A tryptophan on a strand, with phenylalanines and leucines nearby, marked the binding site on the target, a PilZ domain-containing protein from Idiomarina. All structures and effects on binding described here were computed, and none was tested experimentally.

Target sequence: MLTLKLSPNSPTELAAHVVPEFQSFTLLVNSETADITVDDRARLEFQCPDIEGQPLYLEVTVVFCFEVWELKNWLAVTVLPSQQAMIHRLRYLCRHHTSEYGKLFHQLVNDFCHSNQR

Starting binder, a 68-residue helical minibinder: NKPHEEFIEALMENAKYLIKKVKSGNFTKRELRQMKILEKFFKELAELEGKEEYKEIAKELEEVLKKQ

Here is the predicted structure of the unmutated complex.
Amino acid sequence: MLTLKLSPNSPTELAAHVVPEFQSFTLLVNSETADITVDDRARLEFQCPDIEGQPLYLEVTVVFCFEVWELKNWLAVTVLPSQQAMIHRLRYLCRHHTSEYGKLFHQLVNDFCHSNQR
Amino acid sequence: NKPHEEFIEALMENAKYLIKKVKSGNFTKRELRQMKILEKFFKELAELEGKEEYKEIAKELEEVLKKQ
Repeated sequence: MLTLKLSPNSPTELAAHVVPEFQSFTLLVNSETADITVDDRARLEFQCPDIEGQPLYLEVTVVFCFEVWELKNWLAVTVLPSQQAMIHRLRYLCRHHTSEYGKLFHQLVNDFCHSNQR
Repeated sequence: NKPHEEFIEALMENAKYLIKKVKSGNFTKRELRQMKILEKFFKELAELEGKEEYKEIAKELEEVLKKQ
């Protein structure tokens, strides 16, 4: 099973990676490998200074991949809905850290999705 | 080491690549659509951060697109 990593330095940086308005919690992440496709299952290793100790491991599904060379390792992953306690914890970390970057990244991902459909 | 900054850097490199391709005449309609998406993104990012380099790349994307 593929392991992905996200290590934001603060709740504000975590909020920048949130792609809002999905059914579950969706994050923009970088992969060390390029042979990933939509619907692939992966394990997300999450670490943030506000959570001391060992990394948290989340089960995720890939919902979007960029298909251009410069962006080939960037993807959007959704935390599986069965992990509600963890999703609530991540949303709580971000609760007052609205990010304009997240809004921009969500719009970019959506625009790329529509462009590929044409 | 901020992951969102790494993503923005990758987008900047993609924009520079597309500009180079369009100026050389070796490009597709899909690549033109990607340039339009990136122009919009960098215009908004420039407003958010106030960095001249984002404003400059958005302006160059706009100028190249107008010639097509």

The starting binder, which served as the first lead, faced the site with its first two helices. Every change was made in the binder.

The first variant was p.Phe41Val/p.Glu49Val. In helix 2, Phe41 rested against target Leu104, Phe105 and Leu108, and Glu49 hydrogen-bonded to target Tyr101. What the pair did to predicted binding was weaken it. Val41 no longer reached Phe105, and Val49 could not form the hydrogen bond; either loss may have mattered.

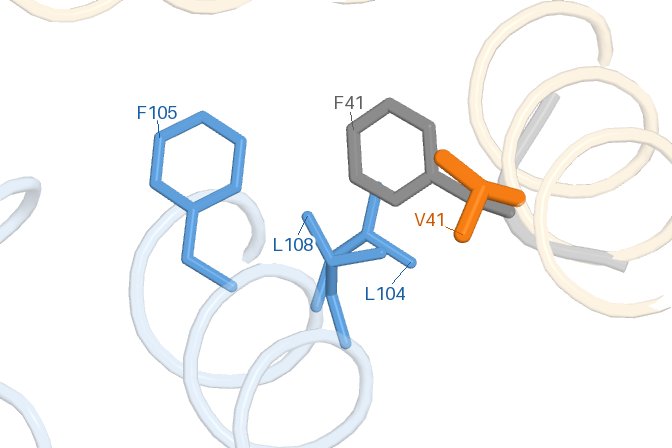
Close-up of p.Phe41Val with target Leu104, Phe105 and Leu108 (old side chain gray, new orange, target blue). Each close-up shows one of several predicted models, with close polar atoms joined by dashes; the text counts only contacts that most of the models share.

In p.Glu13Asp/p.Ile37Leu/p.Phe41Met, Phe41 was replaced along with Glu13, which grazed target Glu70, and Ile37, which lay against target Asp111 and Phe112. With these changes, predicted binding fell sharply. The binder could not be placed reliably, so no contacts could explain why.

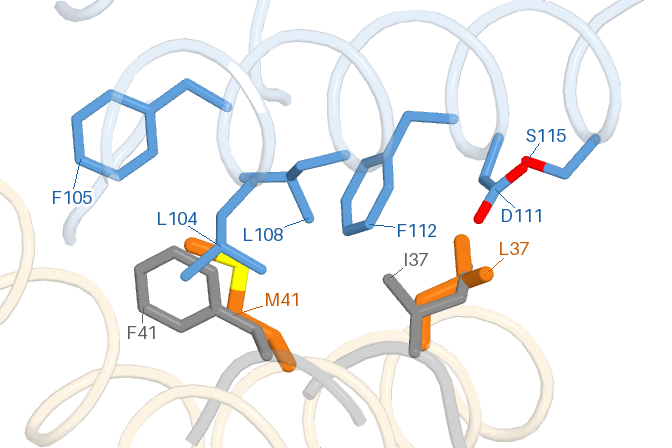
Changes p.Ile37Leu and p.Phe41Met near target Phe105, Leu108 and Phe112.

Next, p.Ile8Val/p.Leu48Gly altered two neighbors of target Tyr101: Ile8 also touched target Phe105, and Leu48 target Glu100. The variant performed far worse than the current lead in the model. Val8 kept only Phe105 and Gly48 made no stable contact. Tyr101 probably lost nonpolar cover, and glycine may have loosened helix 2.

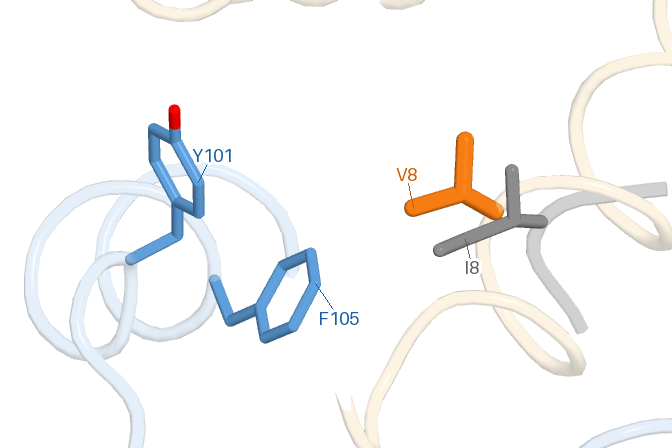
Change p.Ile8Val beside target Tyr101 and Phe105.

In p.Pro3Val/p.Leu65Ile, Pro3 of helix 1 had touched target Glu13 and His17, while Leu65 of helix 3 had no lasting target contact. The predicted effect was much stronger binding, and this became the current lead. Val3 met target Ala16, His17 and Trp74, and binder His4 gained a hydrogen bond to the Ala16 backbone. Ile65 stayed off the interface, so a better-seated helix 1 was the likelier cause, though the changes were not separated.

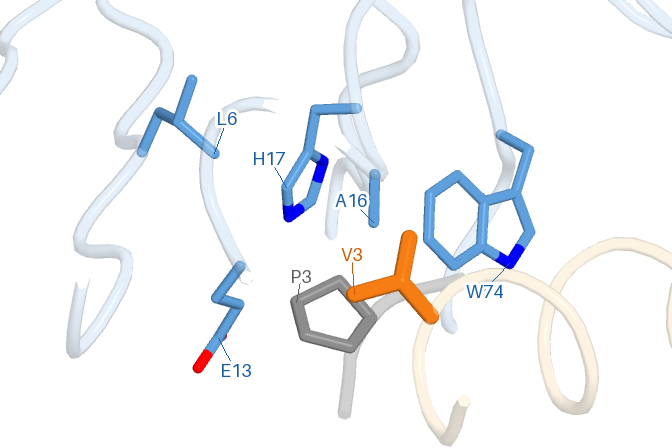
Change p.Pro3Val among target Glu13, Ala16, His17 and Trp74.

Variant p.Phe7Leu/p.Glu49Leu replaced the Tyr101-bonded glutamate and Phe7, which sat among target Leu28, Phe64, Trp74, Phe105 and Leu108. Computed binding went down. Leu7 touched target Phe66 but missed Phe64 and Leu108, and Leu49 lacked the hydrogen bond. Leucine may have underfilled the pocket.

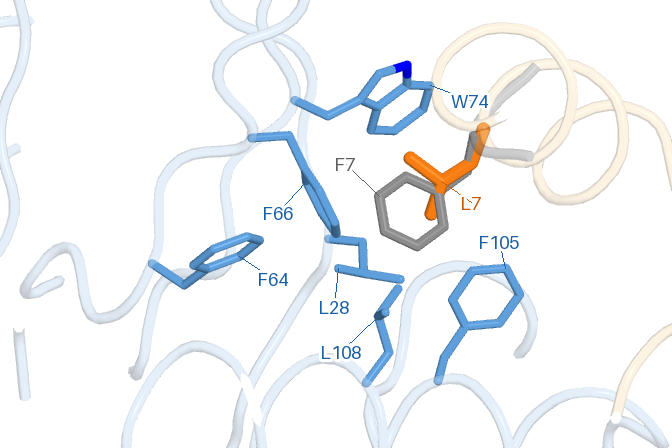
Change p.Phe7Leu among target Leu28, Trp74, Phe105 and Leu108.

In p.Glu6Met/p.Arg33Tyr, Glu6 had leaned on target Trp74 and Arg33 had hydrogen-bonded to target Ser115, near the like-charged target Arg118. This variant was predicted to bind less well than the current lead. Met6 kept Trp74, and Tyr33 touched Ser115 without bonding. The bond from binder His4 to Ala16 also vanished, and these losses perhaps outweighed the relief of repulsion.

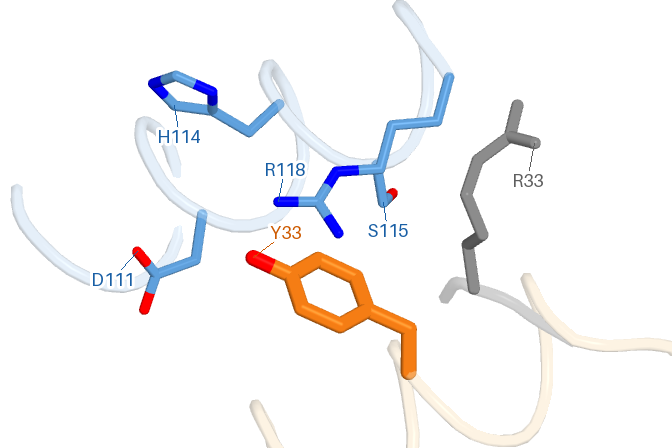
Change p.Arg33Tyr near target Ser115 and Arg118.

Variant p.Asn14Arg/p.Phe41Tyr/p.Glu44Lys changed Phe41 together with Asn14, which touched target Phe66, and Glu44, which touched target Leu104. Together they greatly weakened modeled binding. Arg14 formed a salt bridge with target Glu70 and Lys44 a hydrogen bond with target Gln107, but Tyr41 and binder Ile8 both lost Phe105. The polar gains apparently could not replace that nonpolar packing.

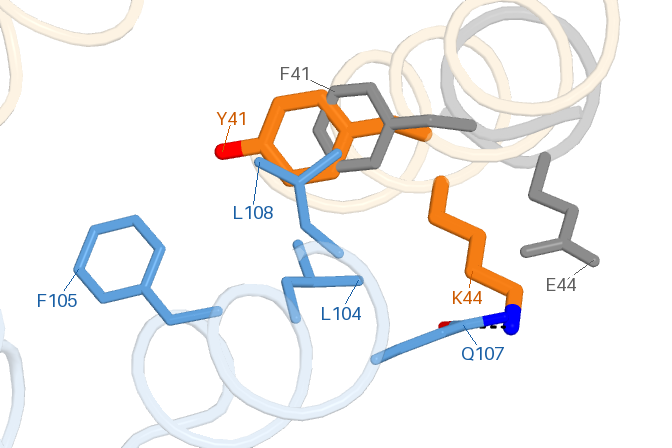
Changes p.Phe41Tyr and p.Glu44Lys near target Leu104, Phe105, Gln107 and Leu108.

Then came p.His4Arg/p.Tyr17Phe/p.Glu49Ala. His4 had touched target Ala16, Tyr101 and Phe105, Tyr17 had touched target Val68, and Glu49 had bonded to Tyr101. Predicted binding dropped. Arg4 left Ala16 and hydrogen-bonded to target Ser99, while Phe17 and Ala49 only brushed their partners, suggesting a looser fit overall.

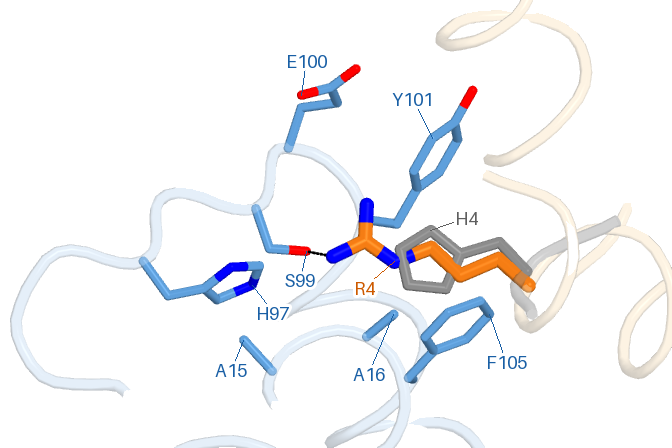
Change p.His4Arg with target Ala16, Ser99, Tyr101 and Phe105.

In p.His4Ile/p.Asn14Ile/p.Leu38Phe, the old residues had bonded to target Ala16, touched target Phe66 and touched target Phe112, respectively. The model placed this variant far below the current lead. Ile14 moved toward target Val68, Glu70 and Leu71, and Phe38 kept Phe112. Ile4 kept its nonpolar contacts but could not hydrogen-bond, one possible cost.

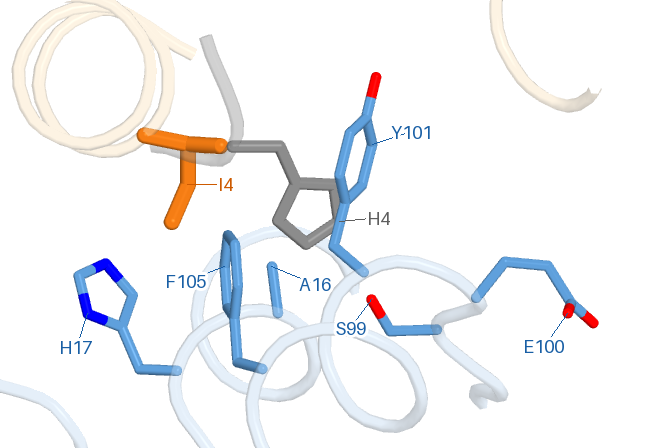
Change p.His4Ile with target Ala16, His17, Tyr101 and Phe105.

Variant p.Leu11Phe/p.Lys40Leu/p.Glu44Ala replaced Leu11, between target Phe66 and Leu108; Lys40, salt-bridged to target Asp111; and Glu44, against Leu104. The result was much weaker predicted binding. The binder shifted, Phe11 met target Phe105, Leu108 and Phe112, the salt bridge disappeared, and Ala44 scarcely reached Leu104. The larger ring may have displaced binder Phe7, which lost Leu108.

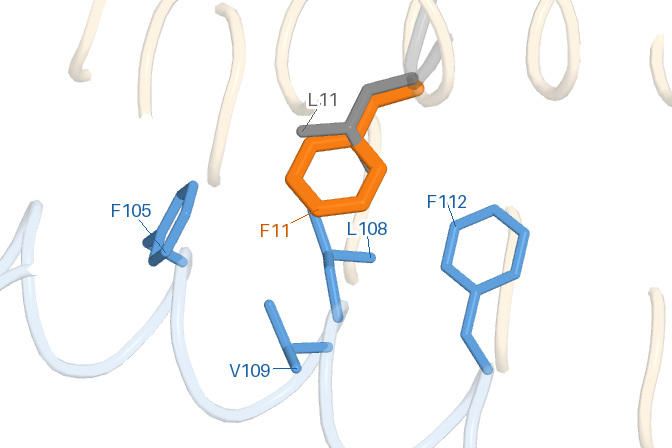
Change p.Leu11Phe near target Phe105, Leu108 and Phe112, with the old binder overlaid on the new pose.

In p.Glu6Arg/p.Tyr17Trp/p.Lys40Leu, the original partners were target Trp74, Val68 and Asp111, respectively. Modeled binding went down steeply. Arg6 stayed on Trp74, Trp17 moved to target Glu70, and Leu40 found no stable partner. Both variants carrying Leu40 fared badly, which pointed to the salt bridge without isolating it.

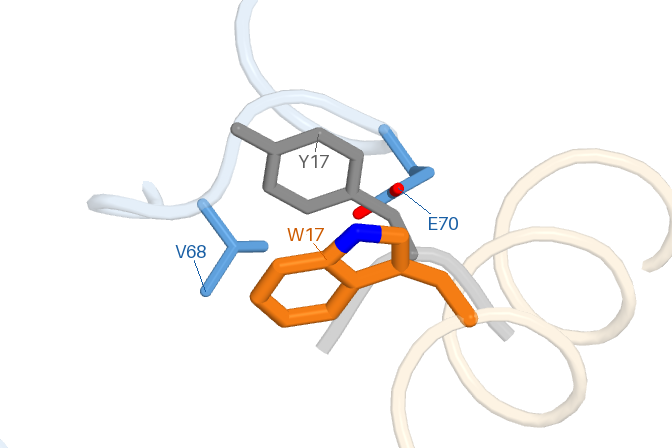
Change p.Tyr17Trp near target Val68 and Glu70.

Variant p.His4Tyr/p.Leu45Trp enlarged the Ala16-bonded histidine and Leu45, which lay against target Tyr101 and Leu104. It was predicted to perform far worse than the current lead. Trp45 reached target Phe105, while Tyr4 lost both Phe105 and the hydrogen bond. The bulkier rings may have crowded this area.

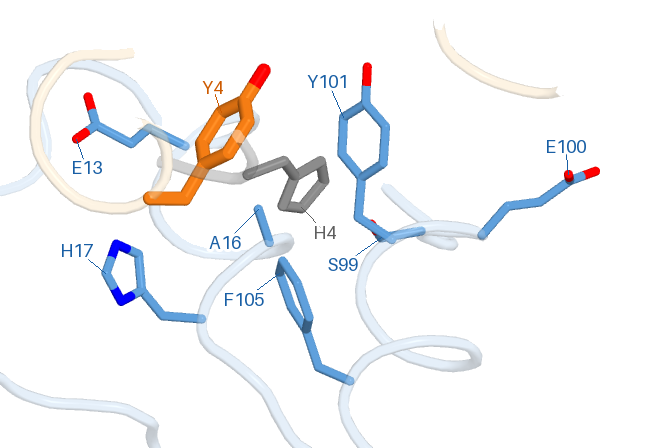
Change p.His4Tyr with target Ala16, Tyr101 and Phe105.

In p.His4Glu/p.Asn14Lys/p.Glu49Ser, the replaced residues had bonded to target Ala16, touched target Phe66 and bonded to target Tyr101, respectively. These changes strengthened predicted binding and were carried forward as the current lead. Glu4 hydrogen-bonded to the backbone of target Glu100 and Tyr101, despite Glu100's like charge. Lys14 bonded to the backbone of target Glu67 and touched Val68, while Ser49 only skimmed Tyr101. Glu4 plausibly capped exposed amides at the start of a target helix, as the arginine, isoleucine and tyrosine had not, though Lys14 could have contributed as much.

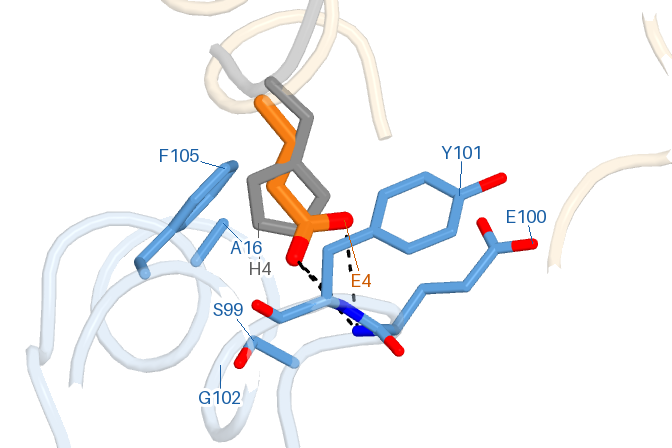
Change p.His4Glu with target Ser99, Glu100, Tyr101 and Phe105.

Variant p.Phe7Val/p.Glu13Arg replaced Phe7, now among target Leu28, Phe66, Trp74, Phe105 and Leu108, and Glu13, which grazed target Val68. Computed binding fell a long way. Val7 lost Leu108, binder Glu4 lost Ala16, and Arg13 remained peripheral. An underfilled pocket again seemed likely.

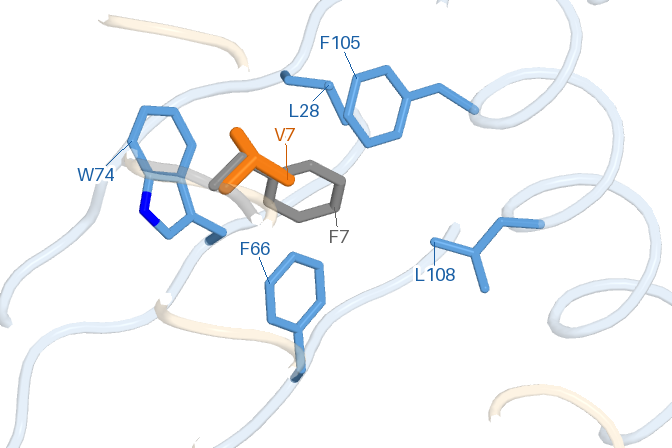
Change p.Phe7Val among target Leu28, Phe66, Trp74, Phe105 and Leu108.

Variant p.Phe7Val/p.Lys14Arg paired the same pocket change with replacement of Lys14, which bonded to target Glu67 and touched Val68. It fell short of the current lead in predicted binding. Arg14 kept the bond but lost Val68, and Val7 again missed Leu108. The shared valine was the natural suspect, though the contacts did not clearly explain why this drop was smaller.

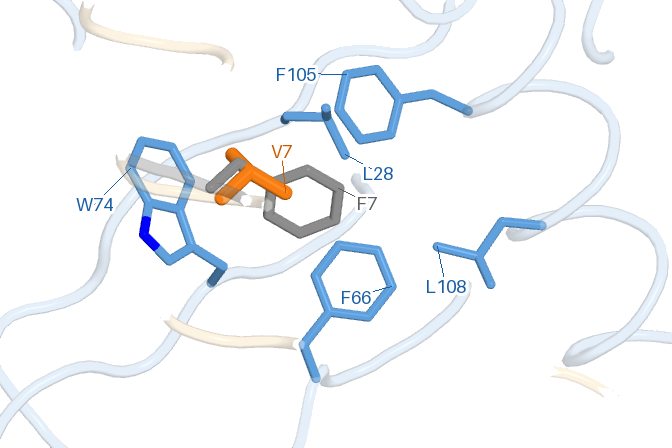
Change p.Phe7Val with target Trp74, Phe105 and Leu108.

In p.Phe7His/p.Lys14Gln, the same pocket residue and Glu67-bonded lysine were replaced. The predicted effect was a large loss of binding. His7 missed target Phe66 and Leu108, and Gln14 lost the backbone bond. A smaller, polar ring probably suited the hydrophobic pocket poorly.

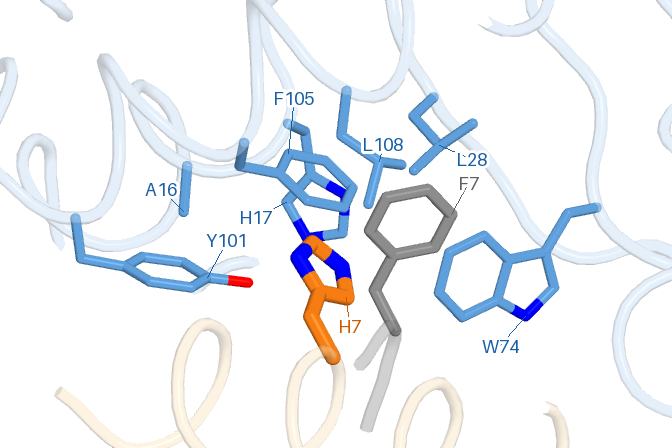
Change p.Phe7His among target Leu28, Trp74, Phe105 and Leu108.

In p.Arg30His/p.Ile37Lys/p.Lys40Arg, Arg30 had no stable contact, Ile37 lay against target Asp111 and Phe112, and Lys40 paired with Asp111. Predicted binding dropped sharply. His30 brushed target Ser115 and Asn116, Lys37 kept its neighbors, and Arg40 kept the salt bridge. Binder Leu38 lost Phe112 and Phe7 lost Phe66. A charge beside Phe112 may have been unfavorable, but the contacts explained little.

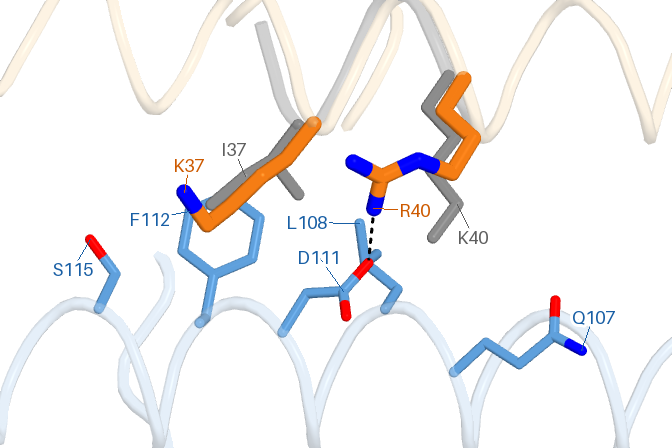
Changes p.Ile37Lys and p.Lys40Arg near target Asp111 and Phe112.

The best design was p.Pro3Val/p.His4Glu/p.Asn14Lys/p.Glu49Ser/p.Leu65Ile, with a confidently modeled interface and far better predicted binding than the start.

Its sequence: NKVEEEFIEALMEKAKYLIKKVKSGNFTKRELRQMKILEKFFKELAELSGKEEYKEIAKELEEVIKKQ

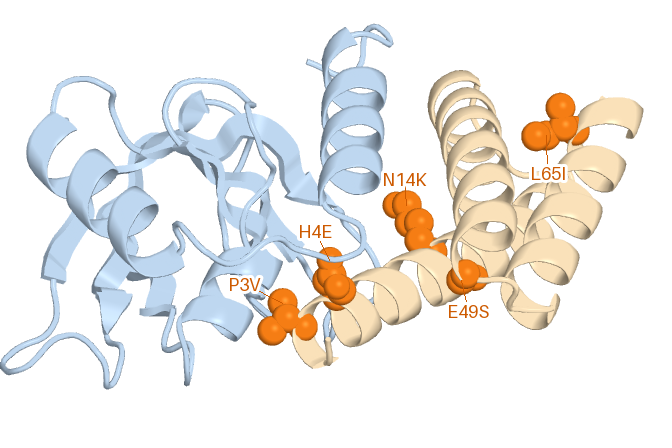
The final complex, target pale blue and binder pale orange, with side chains differing from the start as orange spheres.

The predictions favored a hydrophobic center: binder Phe7 in the pocket of target Leu28, Phe66, Trp74, Phe105 and Leu108, and binder Phe41 across target Leu104, Phe105 and Leu108. Medium aliphatic side chains at binder positions 8, 11, 37, 38, 45 and 48 covered the surface from target Tyr101 to Phe112. At the edges, the favored binder residues were Val3 near target Ala16, Glu4 and Lys14 bonding to target backbone, and Lys40 opposite target Asp111. The Tyr101 hydrogen bond from binder position 49 appeared dispensable.

Because changes always came in groups, each preference remained an inference. The predictions argued against smaller or more polar residues at binder positions 7 and 41, trimming 8 and 48, large rings at 4, 11 and 45, a charge at 37, and giving up the salt bridge at 40.